# Reading a Nanobody Interface on the SoxXA-Binding Protein

## The target and its site

The target is the SoxXA-binding protein from Pseudomonadota, a bacterial protein named for its partner SoxXA, a cytochrome of sulfur oxidation. The sequence used here may be one domain of it.

Target sequence: MKKYLLLIALAASVAGCAGGPSKDEEYDNLLAQAENEIKLAGKAGFLWRDTEKFLADSKEAMAGGDRDKAMKLAKKALKEAQLAQQQARDNASAGPSYSN

The site lies mostly on helices. Its acidic residues are Asp24, Asp28, Glu35, Glu52 and Glu60, and among them sit the basic Lys39 and Lys59. Between the charges are greasier patches: Tyr27 and Leu31 in one stretch, Ile38 in another, and Leu55, Ala56, Met62 and Ala63 further along. A binder here has to answer negative charge and also cover small hydrophobic surfaces.

Nobody has measured any of this binding: the structures, and every verdict of better or worse, are computed predictions.

## The starting nanobody

The binder is a nanobody, a single antibody domain that usually grips its target through three loops, CDR1 to CDR3. Its residues are numbered sequentially along the chain.

Starting sequence: QVQLVESGGGLVQAGGSLRLSCAASGRISRFASMAWFRQAPGKEREFVAAVLRLGDTNYADSVKGRFTISRDNAKNTVFLQMNSLKPEDTAVYYCAATYLVTGYDRAEEYKYWGQGTQVTVSS

Computed backbone of the complex, before any changes:
């Protein structure tokens, strides 16, 4: 129970990288989502430069093999782009104030 | 961390064709843009062609209809097919890539660059 157990552990690690399109597919879907929301925020005039930089840093982290950092930064970019658009909608919908 | 390596340059007669390749060390599908630029001696580097993440392609006016940019995501390689070559196409051709989606035709927007490959078109 020695050499083969080590090989199985290494193969499982490699299989997680090579055979699992769900992580890469999940990241690529997240990228597409974030890119679309950044585009919309930019058209609305509310996009911050940090948001685009977070997405670029995410892709750099993925290229360097740090998948957890890559996912975190992409989610942050997506969330910032969504918040920027929500803030624009909230400001545009400001109307008469009603006290209760 | 991203490396780009060009190949396929050389000497060719006017009217001939060349195919340039740019091999990347990472997944090219994640770049916001990959592009070819060229630089003749004593001139500024100029935009040639770009392919965006979602597949859109863009060309300098001087090469439209003659050059085609394409990519093979499985091989992590971008190509430039150059047809109907002219002496004015003589230059060092550089592959470039960026993760930031702003300007595809401006060299300063590209973070990653290859070493360049010489293309010489004789009359």
């Amino acid at each position: 129970m020695k050499k083969y157990l080590l090989l199985i552990a290494l193969a499982a690690s490699v299989a997680g990288c090579a055979g699992g399109p769900s992580k890469d597919e999940e990241y690529d879907n997240l990228l597409a989502q974030a890119e679309n929301e950044i585009k919309l925020a930019g058209k609305a005039g509310f996009l911050w430069r940090d948001t685009e930089k977070f997405l670029a840093d995410s892709k750099e982290a993925m290229a360097g093999g740090d998948r957890d950092k890559a996912m975190k930064l992409a989610k942050k970019a997506l969330k910032e782009a969504q918040l920027a658009q929500q803030q624009a909608r909230d400001n545009a919908s400001a109307g008469p104030s009603y006290s209760n | 961390q991203v490396q780009l390596v060009e190949s396929g340059g050389g000497l060719v007669q006017a009217g001939g064709s060349l195919r340039l390749s740019c091999a990347a060390s990472g997944r090219i599908s994640r770049f916001a843009s990959m592009a070819w630029f060229r630089q003749a001696p004593g001139k500024e580097r100029e935009f040639v062609a770009a392919v965006l993440r979602l597949g859109d392609t863009n060309y300098a006016d001087s090469v439209k209809g003659r050059f085609t940019i394409s990519r093979d995501n499985a091989k992590n390689t971008v190509f430039l097919q150059m047809n109907s070559l002219k002496p004015e196409d003589t230059a060092v051709y550089y592959c470039a890539a960026t993760y930031l989606v702003t300007g595809y035709d401006r060299a300063e927007e590209y973070k990653y660059w290859g070493q360049g490959t010489q293309v010489t078109v004789s009359s």

In the starting model, CDR1 supplies Arg27, paired with target Asp24, and Arg30, which forms salt bridges with target Asp24 and Asp28. In CDR2, Arg53 pairs with target Glu35. CDR3 supplies Tyr99, lying against target Ala56, Lys59 and Glu60; Leu100, against target Glu52; Lys111, paired with target Glu60; and Tyr112, hydrogen-bonded to that same glutamate.

This is the first parent sequence. Each candidate below mutates the current parent sequence and replaces it only if it scores above it.

## Arginine 27 to valine, tyrosine 99 to glutamate, tyrosine 112 to asparagine

This candidate changes arginine 27 to valine in CDR1, and tyrosine 99 to glutamate and tyrosine 112 to asparagine in CDR3. It scores far below the parent sequence, which stays in place. Before the change, Arg27 pairs with target Asp24, Tyr99 covers target Ala56, Lys59 and Glu60, and Tyr112 hydrogen-bonds to target Glu60. Afterwards the model offers no placement reliable enough to read contacts from. One likely factor is charge: valine cannot pair with an aspartate, and Glu99 brings a negative charge towards target Glu60. The three mutations came together, so their shares are unknown.

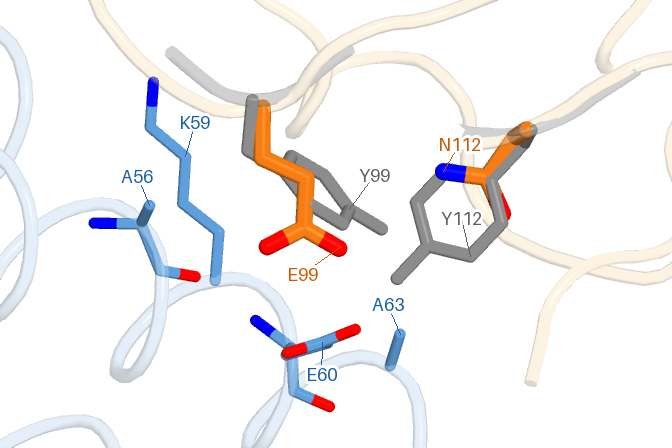
Tyrosine 99 to glutamate and tyrosine 112 to asparagine, laid onto the earlier design's pose, near target Ala56, Lys59, Glu60 and Ala63; old side chains are gray, new ones orange and target residues blue. Each close-up shows one of several predicted models, with close polar atoms joined by dashes; the discussion ignores those that don't recur across predictions.

## Arginine 53 to lysine, glutamate 108 to serine

Here arginine 53 in CDR2 becomes lysine and glutamate 108 in CDR3 becomes serine. The calculation favors the pair, and both mutations enter the parent sequence. Lys53 keeps the contact and the salt bridge that Arg53 had with target Glu35, as expected when one positive side chain replaces another. Position 108 has no steady contact with the target before or after. Elsewhere, the backbone of binder Gln1 gains a hydrogen bond to the backbone of target Ala63. The contacts do not show which mutation brings the predicted gain.

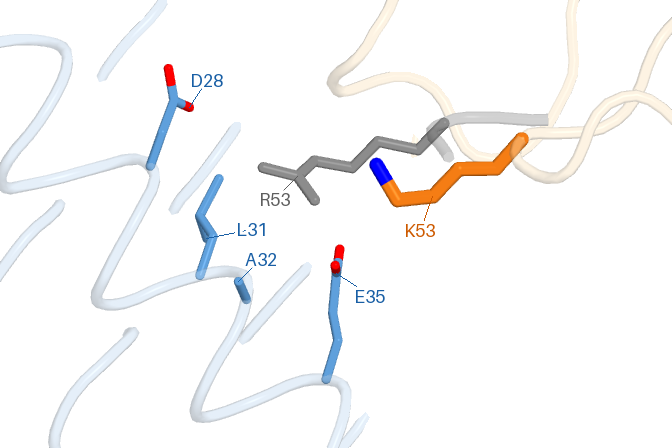
Arginine 53 to lysine, near target Asp28, Leu31, Ala32 and Glu35.

## Phenylalanine 31 to aspartate

A single mutation in CDR1 turns phenylalanine 31 into aspartate. The predicted loss is large, and the parent sequence is kept. Phe31 has no steady contact with the target in this parent, and the candidate's own pose is too uncertain to interpret. The contacts therefore do not explain the result.

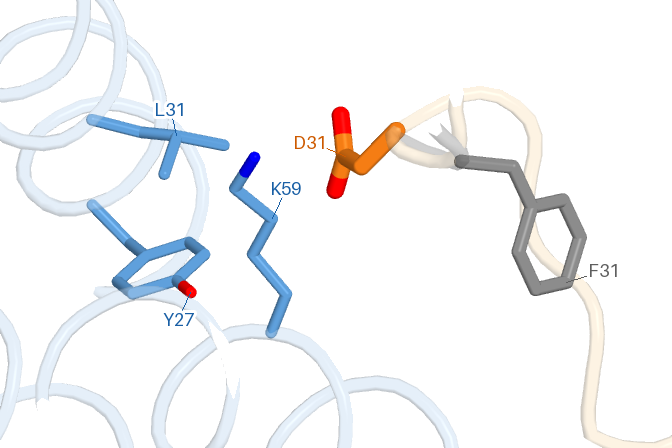
Phenylalanine 31 to aspartate, near target Tyr27, Leu31 and Lys59.

## Arginine 30 to lysine, tyrosine 99 to phenylalanine, leucine 100 to valine

Three conservative swaps are combined: arginine 30 to lysine in CDR1, with tyrosine 99 to phenylalanine and leucine 100 to valine in CDR3. Mild as they look, together they are strongly disfavored by the calculation, and none is kept. In the parent, Arg30 bridges target Asp24 and Asp28, touches target Tyr27 and Leu31, and bonds through its backbone to target Lys59. Tyr99 lies on target Ala56, Lys59 and Glu60, and Leu100 on target Glu52. No dependable pose replaces this arrangement, so the cause cannot be assigned to any one swap.

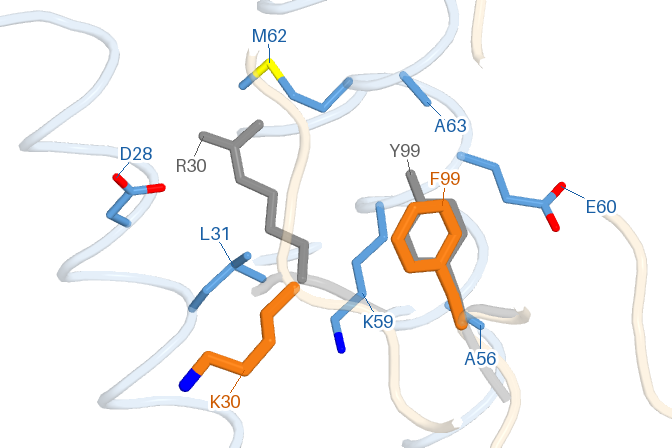
Tyrosine 99 to phenylalanine and arginine 30 to lysine, near target Asp28, Leu31, Ala56, Lys59, Glu60, Met62 and Ala63.

## Tyrosine 99 to phenylalanine, leucine 100 to isoleucine

This candidate again takes tyrosine 99 to phenylalanine, now with leucine 100 to isoleucine beside it in CDR3. It scores below the parent sequence, a plain loss, and is dropped. Phe99 still rests on target Lys59 and Glu60 but no longer on Ala56, while Ile100 leaves target Glu52 and touches Ala56 instead. Phenylalanine lacks tyrosine's polar hydroxyl, which may count against it beside charged residues, but the two mutations are not separated.

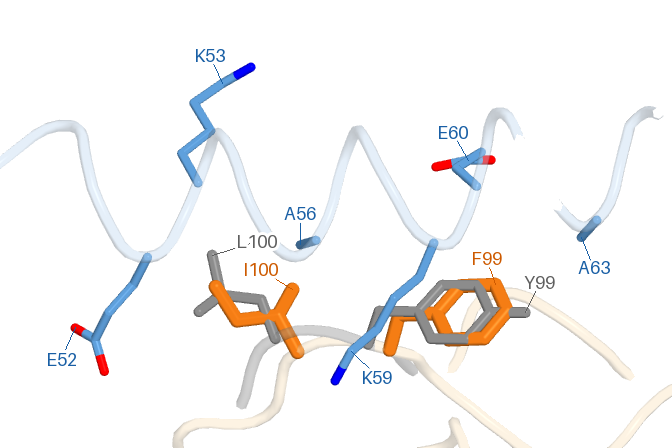
Tyrosine 99 to phenylalanine and leucine 100 to isoleucine, near target Glu52, Lys53, Ala56, Lys59, Glu60 and Ala63.

## Tyrosine 99 to tryptophan, tyrosine 110 to methionine, lysine 111 to arginine

All three mutations are in CDR3: tyrosine 99 to tryptophan, tyrosine 110 to methionine and lysine 111 to arginine. The set scores above the parent sequence and is carried forward whole. Trp99 keeps target Ala56, Lys59 and Glu60 and adds Ala63, a hydrogen bond to Glu60 and a backbone hydrogen bond to Lys59. Arg111 keeps the salt bridge with target Glu60, and position 110 has no steady contact either way.

The whole pose also shifts. Binder Phe31 now meets target Tyr27 and Leu31 and bonds through its backbone to Lys59, while Arg27 loses target Asp24 and Gln1 loses its bond to Ala63. Tryptophan's larger aromatic surface may help, though this candidate cannot isolate it.

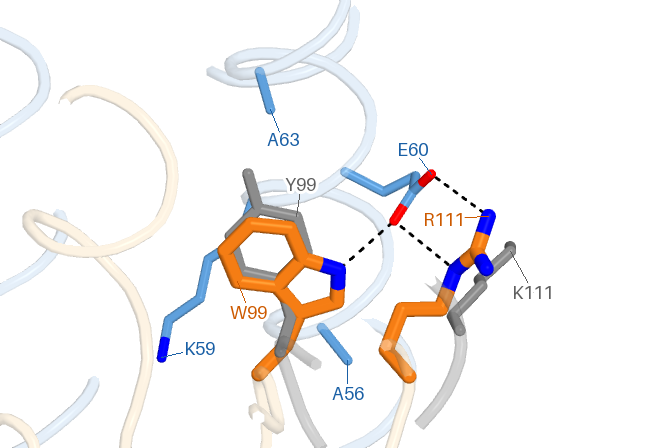
Tyrosine 99 to tryptophan and lysine 111 to arginine, near target Ala56, Lys59, Glu60 and Ala63.

## Phenylalanine 31 to aspartate, in the current parent sequence

The CDR1 mutation of phenylalanine 31 to aspartate is tried again, alone, in the shifted pose. This time it scores far above the parent sequence and is carried forward. Phe31 had touched target Tyr27, Leu31, Lys59 and Met62. Asp31 keeps Leu31 and the backbone hydrogen bond to Lys59, but sits near target Asp28, a like charge that should be unfavorable in itself.

The compensation may lie next door: binder Arg27 gains a salt bridge with target Asp28 and contact with Met62, although Arg30 gives up its own bridge to Asp28. The same mutation failed in an earlier parent, so its predicted value depends on the surrounding sequence and pose.

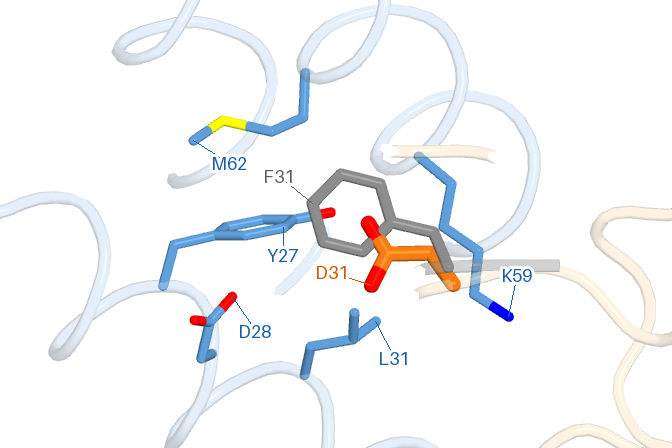
Phenylalanine 31 to aspartate, near target Tyr27, Asp28, Leu31, Lys59 and Met62.

## Aspartate 56 to asparagine, glycine 103 to serine, arginine 111 to glutamine

One CDR2 mutation, aspartate 56 to asparagine, joins two in CDR3, glycine 103 to serine and arginine 111 to glutamine. The candidate falls far below the parent sequence and is rejected. Asp56 and Gly103 had only grazed target Lys39 and Glu52, and their replacements make no steady contact. The clearest change is at 111, where the salt bridge to target Glu60 disappears and Gln111 merely brushes Ala56. Binder Arg27 also loses target Ala63, and Val101 loses Lys39. Glutamine's lack of charge is a plausible contributor, not a proven one.

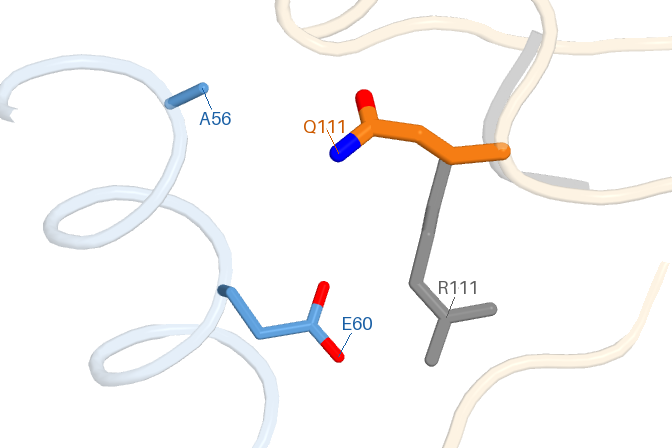
Arginine 111 to glutamine, near target Ala56 and Glu60.

## Arginine 27 to threonine, arginine 111 to lysine

Two arginines change: 27 to threonine in CDR1 and 111 to lysine in CDR3. A large predicted loss follows, and the parent sequence stands. Arg27 had touched target Tyr27, Met62 and Ala63 and paired with Asp28; Thr27 only skims Ala63. Lys111 keeps its charge, yet its hold on target Glu60 fades to a marginal touch. Binder Asp31 also loses its closeness to target Asp28 and Leu31. Threonine is small and uncharged, so it cannot replace arginine's pairing, but the effect of Lys111 is not isolated.

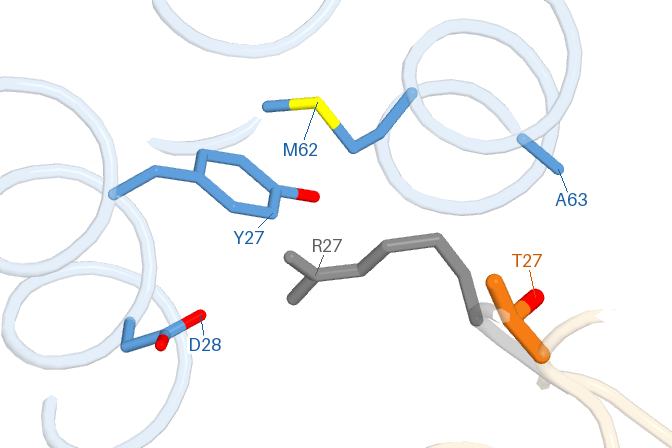
Arginine 27 to threonine, near target Tyr27, Asp28, Met62 and Ala63.

## Aspartate 56 to glycine, leucine 100 to isoleucine, tyrosine 112 to phenylalanine

This candidate combines aspartate 56 to glycine in CDR2 with leucine 100 to isoleucine and tyrosine 112 to phenylalanine in CDR3. The calculation strongly disfavors it, and nothing is kept. In the parent, Asp56 makes slight contact with target Lys39, Leu100 lies on Glu52, and Tyr112 hydrogen-bonds to Glu60. The new pose is too unsure to compare. Phenylalanine has no hydroxyl for hydrogen bonding, which may matter, but the three effects are mixed.

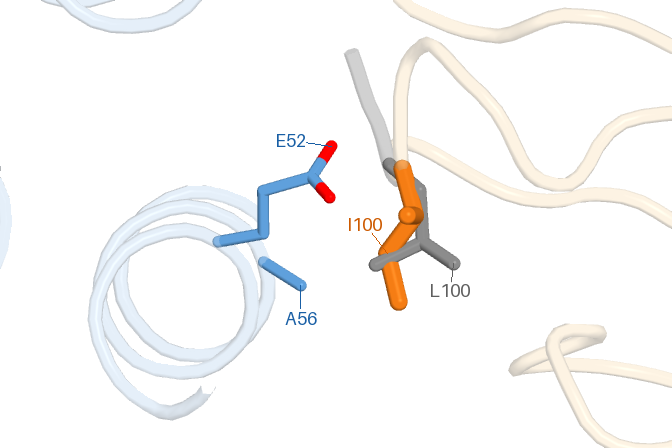
Leucine 100 to isoleucine, near target Glu52 and Ala56.

## Tryptophan 99 to tyrosine

A lone mutation in CDR3 returns tryptophan 99 to tyrosine. It scores far below the parent sequence, so tryptophan stays. Tyr99 still covers target Ala56, Lys59 and Glu60 and keeps the backbone hydrogen bond to Lys59. It loses Ala63 and the hydrogen bond to Glu60, and binder Arg27 loses Ala63 as well. With nothing else changed, the predicted loss belongs to this swap, and tyrosine's smaller aromatic surface is a reasonable explanation.

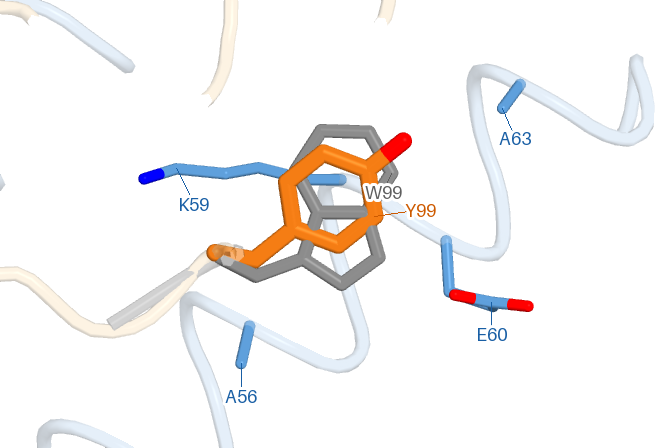
Tryptophan 99 to tyrosine, near target Ala56, Lys59, Glu60 and Ala63.

## Lysine 53 to tryptophan, tryptophan 99 to histidine

Lysine 53 in CDR2 becomes tryptophan, and tryptophan 99 in CDR3 becomes histidine. Again the score is far below the parent sequence, which is retained. Lys53 had paired with target Glu35, and Trp99 had covered target Ala56, Lys59, Glu60 and Ala63. No replacement contacts can be read with confidence. Losing the positive charge opposite Glu35 probably hurts, as may the smaller ring at 99, but the candidate does not separate them.

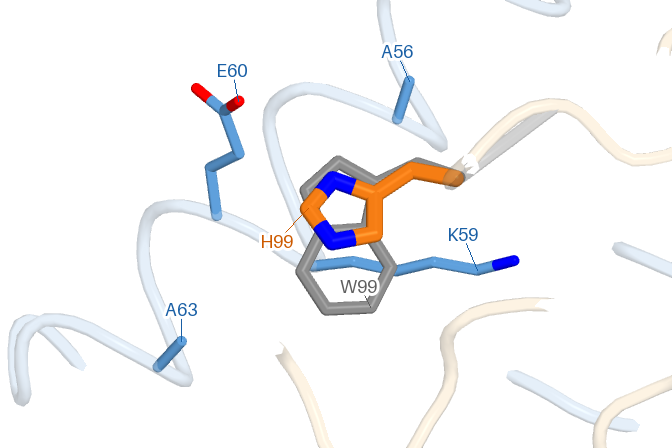
Tryptophan 99 to histidine, near target Ala56, Lys59, Glu60 and Ala63.

## Leucine 100 to proline

Only leucine 100 in CDR3 changes, to proline. The result is a large predicted loss, and leucine remains. The side chain's contact moves from target Glu52 to Ala56, and neighboring binder Val101 loses target Lys39. The loss belongs to this mutation, but such modest contact changes do not fully explain its size.

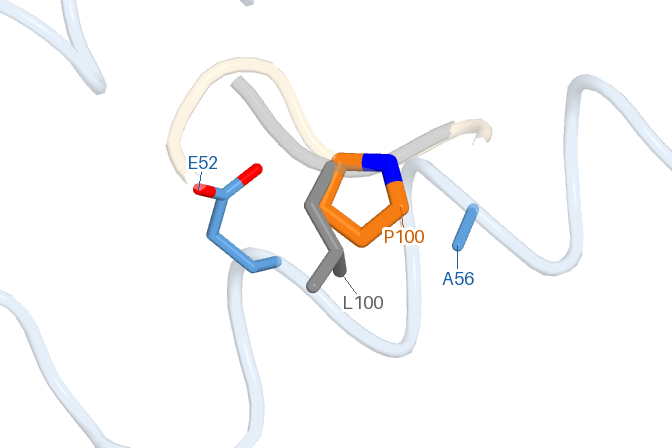
Leucine 100 to proline, near target Glu52 and Ala56.

## Arginine 27 to methionine, aspartate 56 to tyrosine

Arginine 27 in CDR1 becomes methionine, and aspartate 56 in CDR2 becomes tyrosine. The pair is heavily disfavored by the calculation and goes no further. Arg27 had combined greasy contacts to target Tyr27, Met62 and Ala63 with a salt bridge to Asp28, while Asp56 only grazed Lys39. The candidate's pose is not reliable. Methionine could suit the greasy part but has no charge for Asp28, a likely though unisolated weakness.

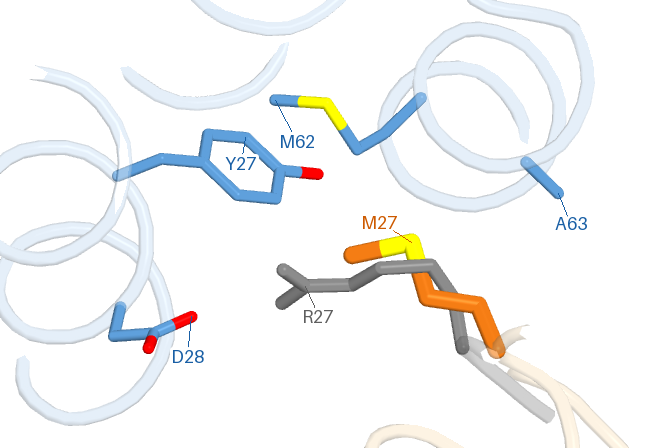
Arginine 27 to methionine, near target Tyr27, Asp28, Met62 and Ala63.

## Tryptophan 99 to methionine, leucine 100 to asparagine, valine 101 to leucine

Three neighbors in CDR3 change at once: tryptophan 99 to methionine, leucine 100 to asparagine and valine 101 to leucine. The candidate scores far below the parent sequence, which is unchanged. Met99 keeps target Ala56 and Lys59 but loses Glu60, Ala63 and both hydrogen bonds. Asn100 leaves Glu52 for a faint touch on Ala56. Leu101 keeps Ile38 but gives up Glu35, Lys39 and a backbone hydrogen bond to Glu52.

Binder Arg30 regains a salt bridge with target Asp28, but other contacts go: Arg27 with Ala63, Leu54 with Lys39, and the Thr102 backbone bond to Glu52. Methionine's lack of an aromatic ring may contribute to this broad loosening.

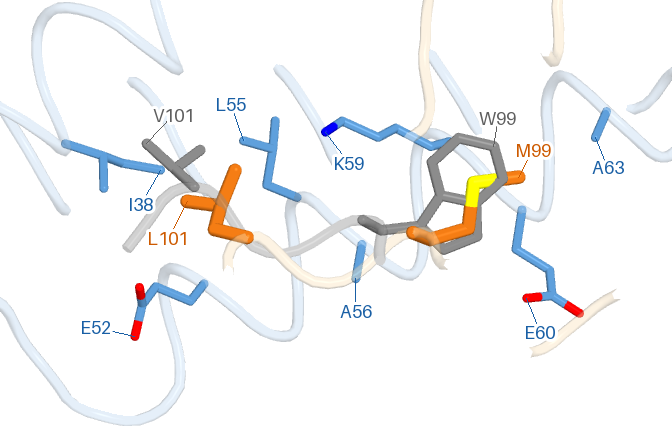
Tryptophan 99 to methionine and valine 101 to leucine, near target Ile38, Glu52, Leu55, Ala56, Lys59, Glu60 and Ala63.

## Aspartate 56 to isoleucine, tryptophan 99 to glycine

The CDR2 mutation aspartate 56 to isoleucine is paired with tryptophan 99 to glycine in CDR3. The predicted loss is large, and the parent sequence holds. Asp56 had little contact to give up, whereas Trp99 had a broad one, across target Ala56, Lys59, Glu60 and Ala63. The model finds no trustworthy pose for the candidate. Glycine has no side chain to cover that surface, which probably matters, though Ile56 may contribute too.

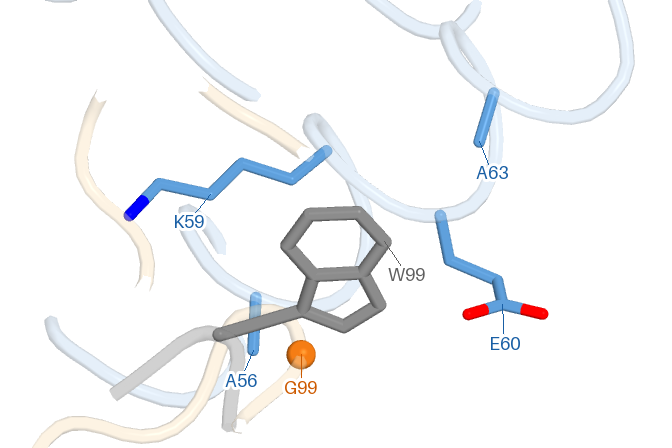
Tryptophan 99 to glycine, laid onto the earlier design's pose, near target Ala56, Lys59, Glu60 and Ala63.

## The best design

The best design is the parent sequence that emerged when phenylalanine 31 became aspartate in the shifted pose. Relative to the start it carries Asp31, Lys53, Trp99, Ser108, Met110 and Arg111. It scores far above the starting nanobody, and its interface is modelled with confidence.

Final sequence: QVQLVESGGGLVQAGGSLRLSCAASGRISRDASMAWFRQAPGKEREFVAAVLKLGDTNYADSVKGRFTISRDNAKNTVFLQMNSLKPEDTAVYYCAATWLVTGYDRASEMRYWGQGTQVTVSS

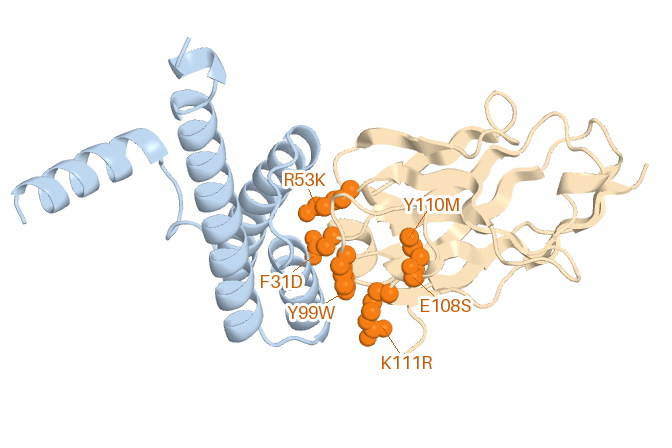
The whole final complex, with the target in pale blue, the binder in pale orange, and the side chains that differ from the start as orange spheres.

## What this target wants from a binder

The predictions favor positive side chains opposite the target's acids. Arginine at 27 meets Asp28 and nearby greasy residues; valine, threonine and methionine there all appear in losing candidates, though never alone. At 53, arginine and lysine both pair with Glu35, while tryptophan appears only in a losing pair. At 111, arginine pairs with Glu60. Lysine did so in the starting pose but not in the later one, and always alongside other changes.

Position 99 carries the broadest contact and favors a large aromatic residue. Tryptophan over tyrosine is the best-supported choice, because that swap was tested alone. Leucine at 100 is also favored, with proline clearly disfavored by itself. Valine 101 and tyrosine 112 make useful-looking contacts, but their replacements were tested only in company.

Aspartate at 31 is favored only in the later pose, a reminder to retest a mutation when its surroundings change. Position 56 remains unresolved, since every change there came with others. Above all, the predictions advise against giving up positive charge near the acids, shrinking the aromatic residue at 99, or adding negative charge beside Glu60, though the evidence for that last warning comes from one mixed candidate.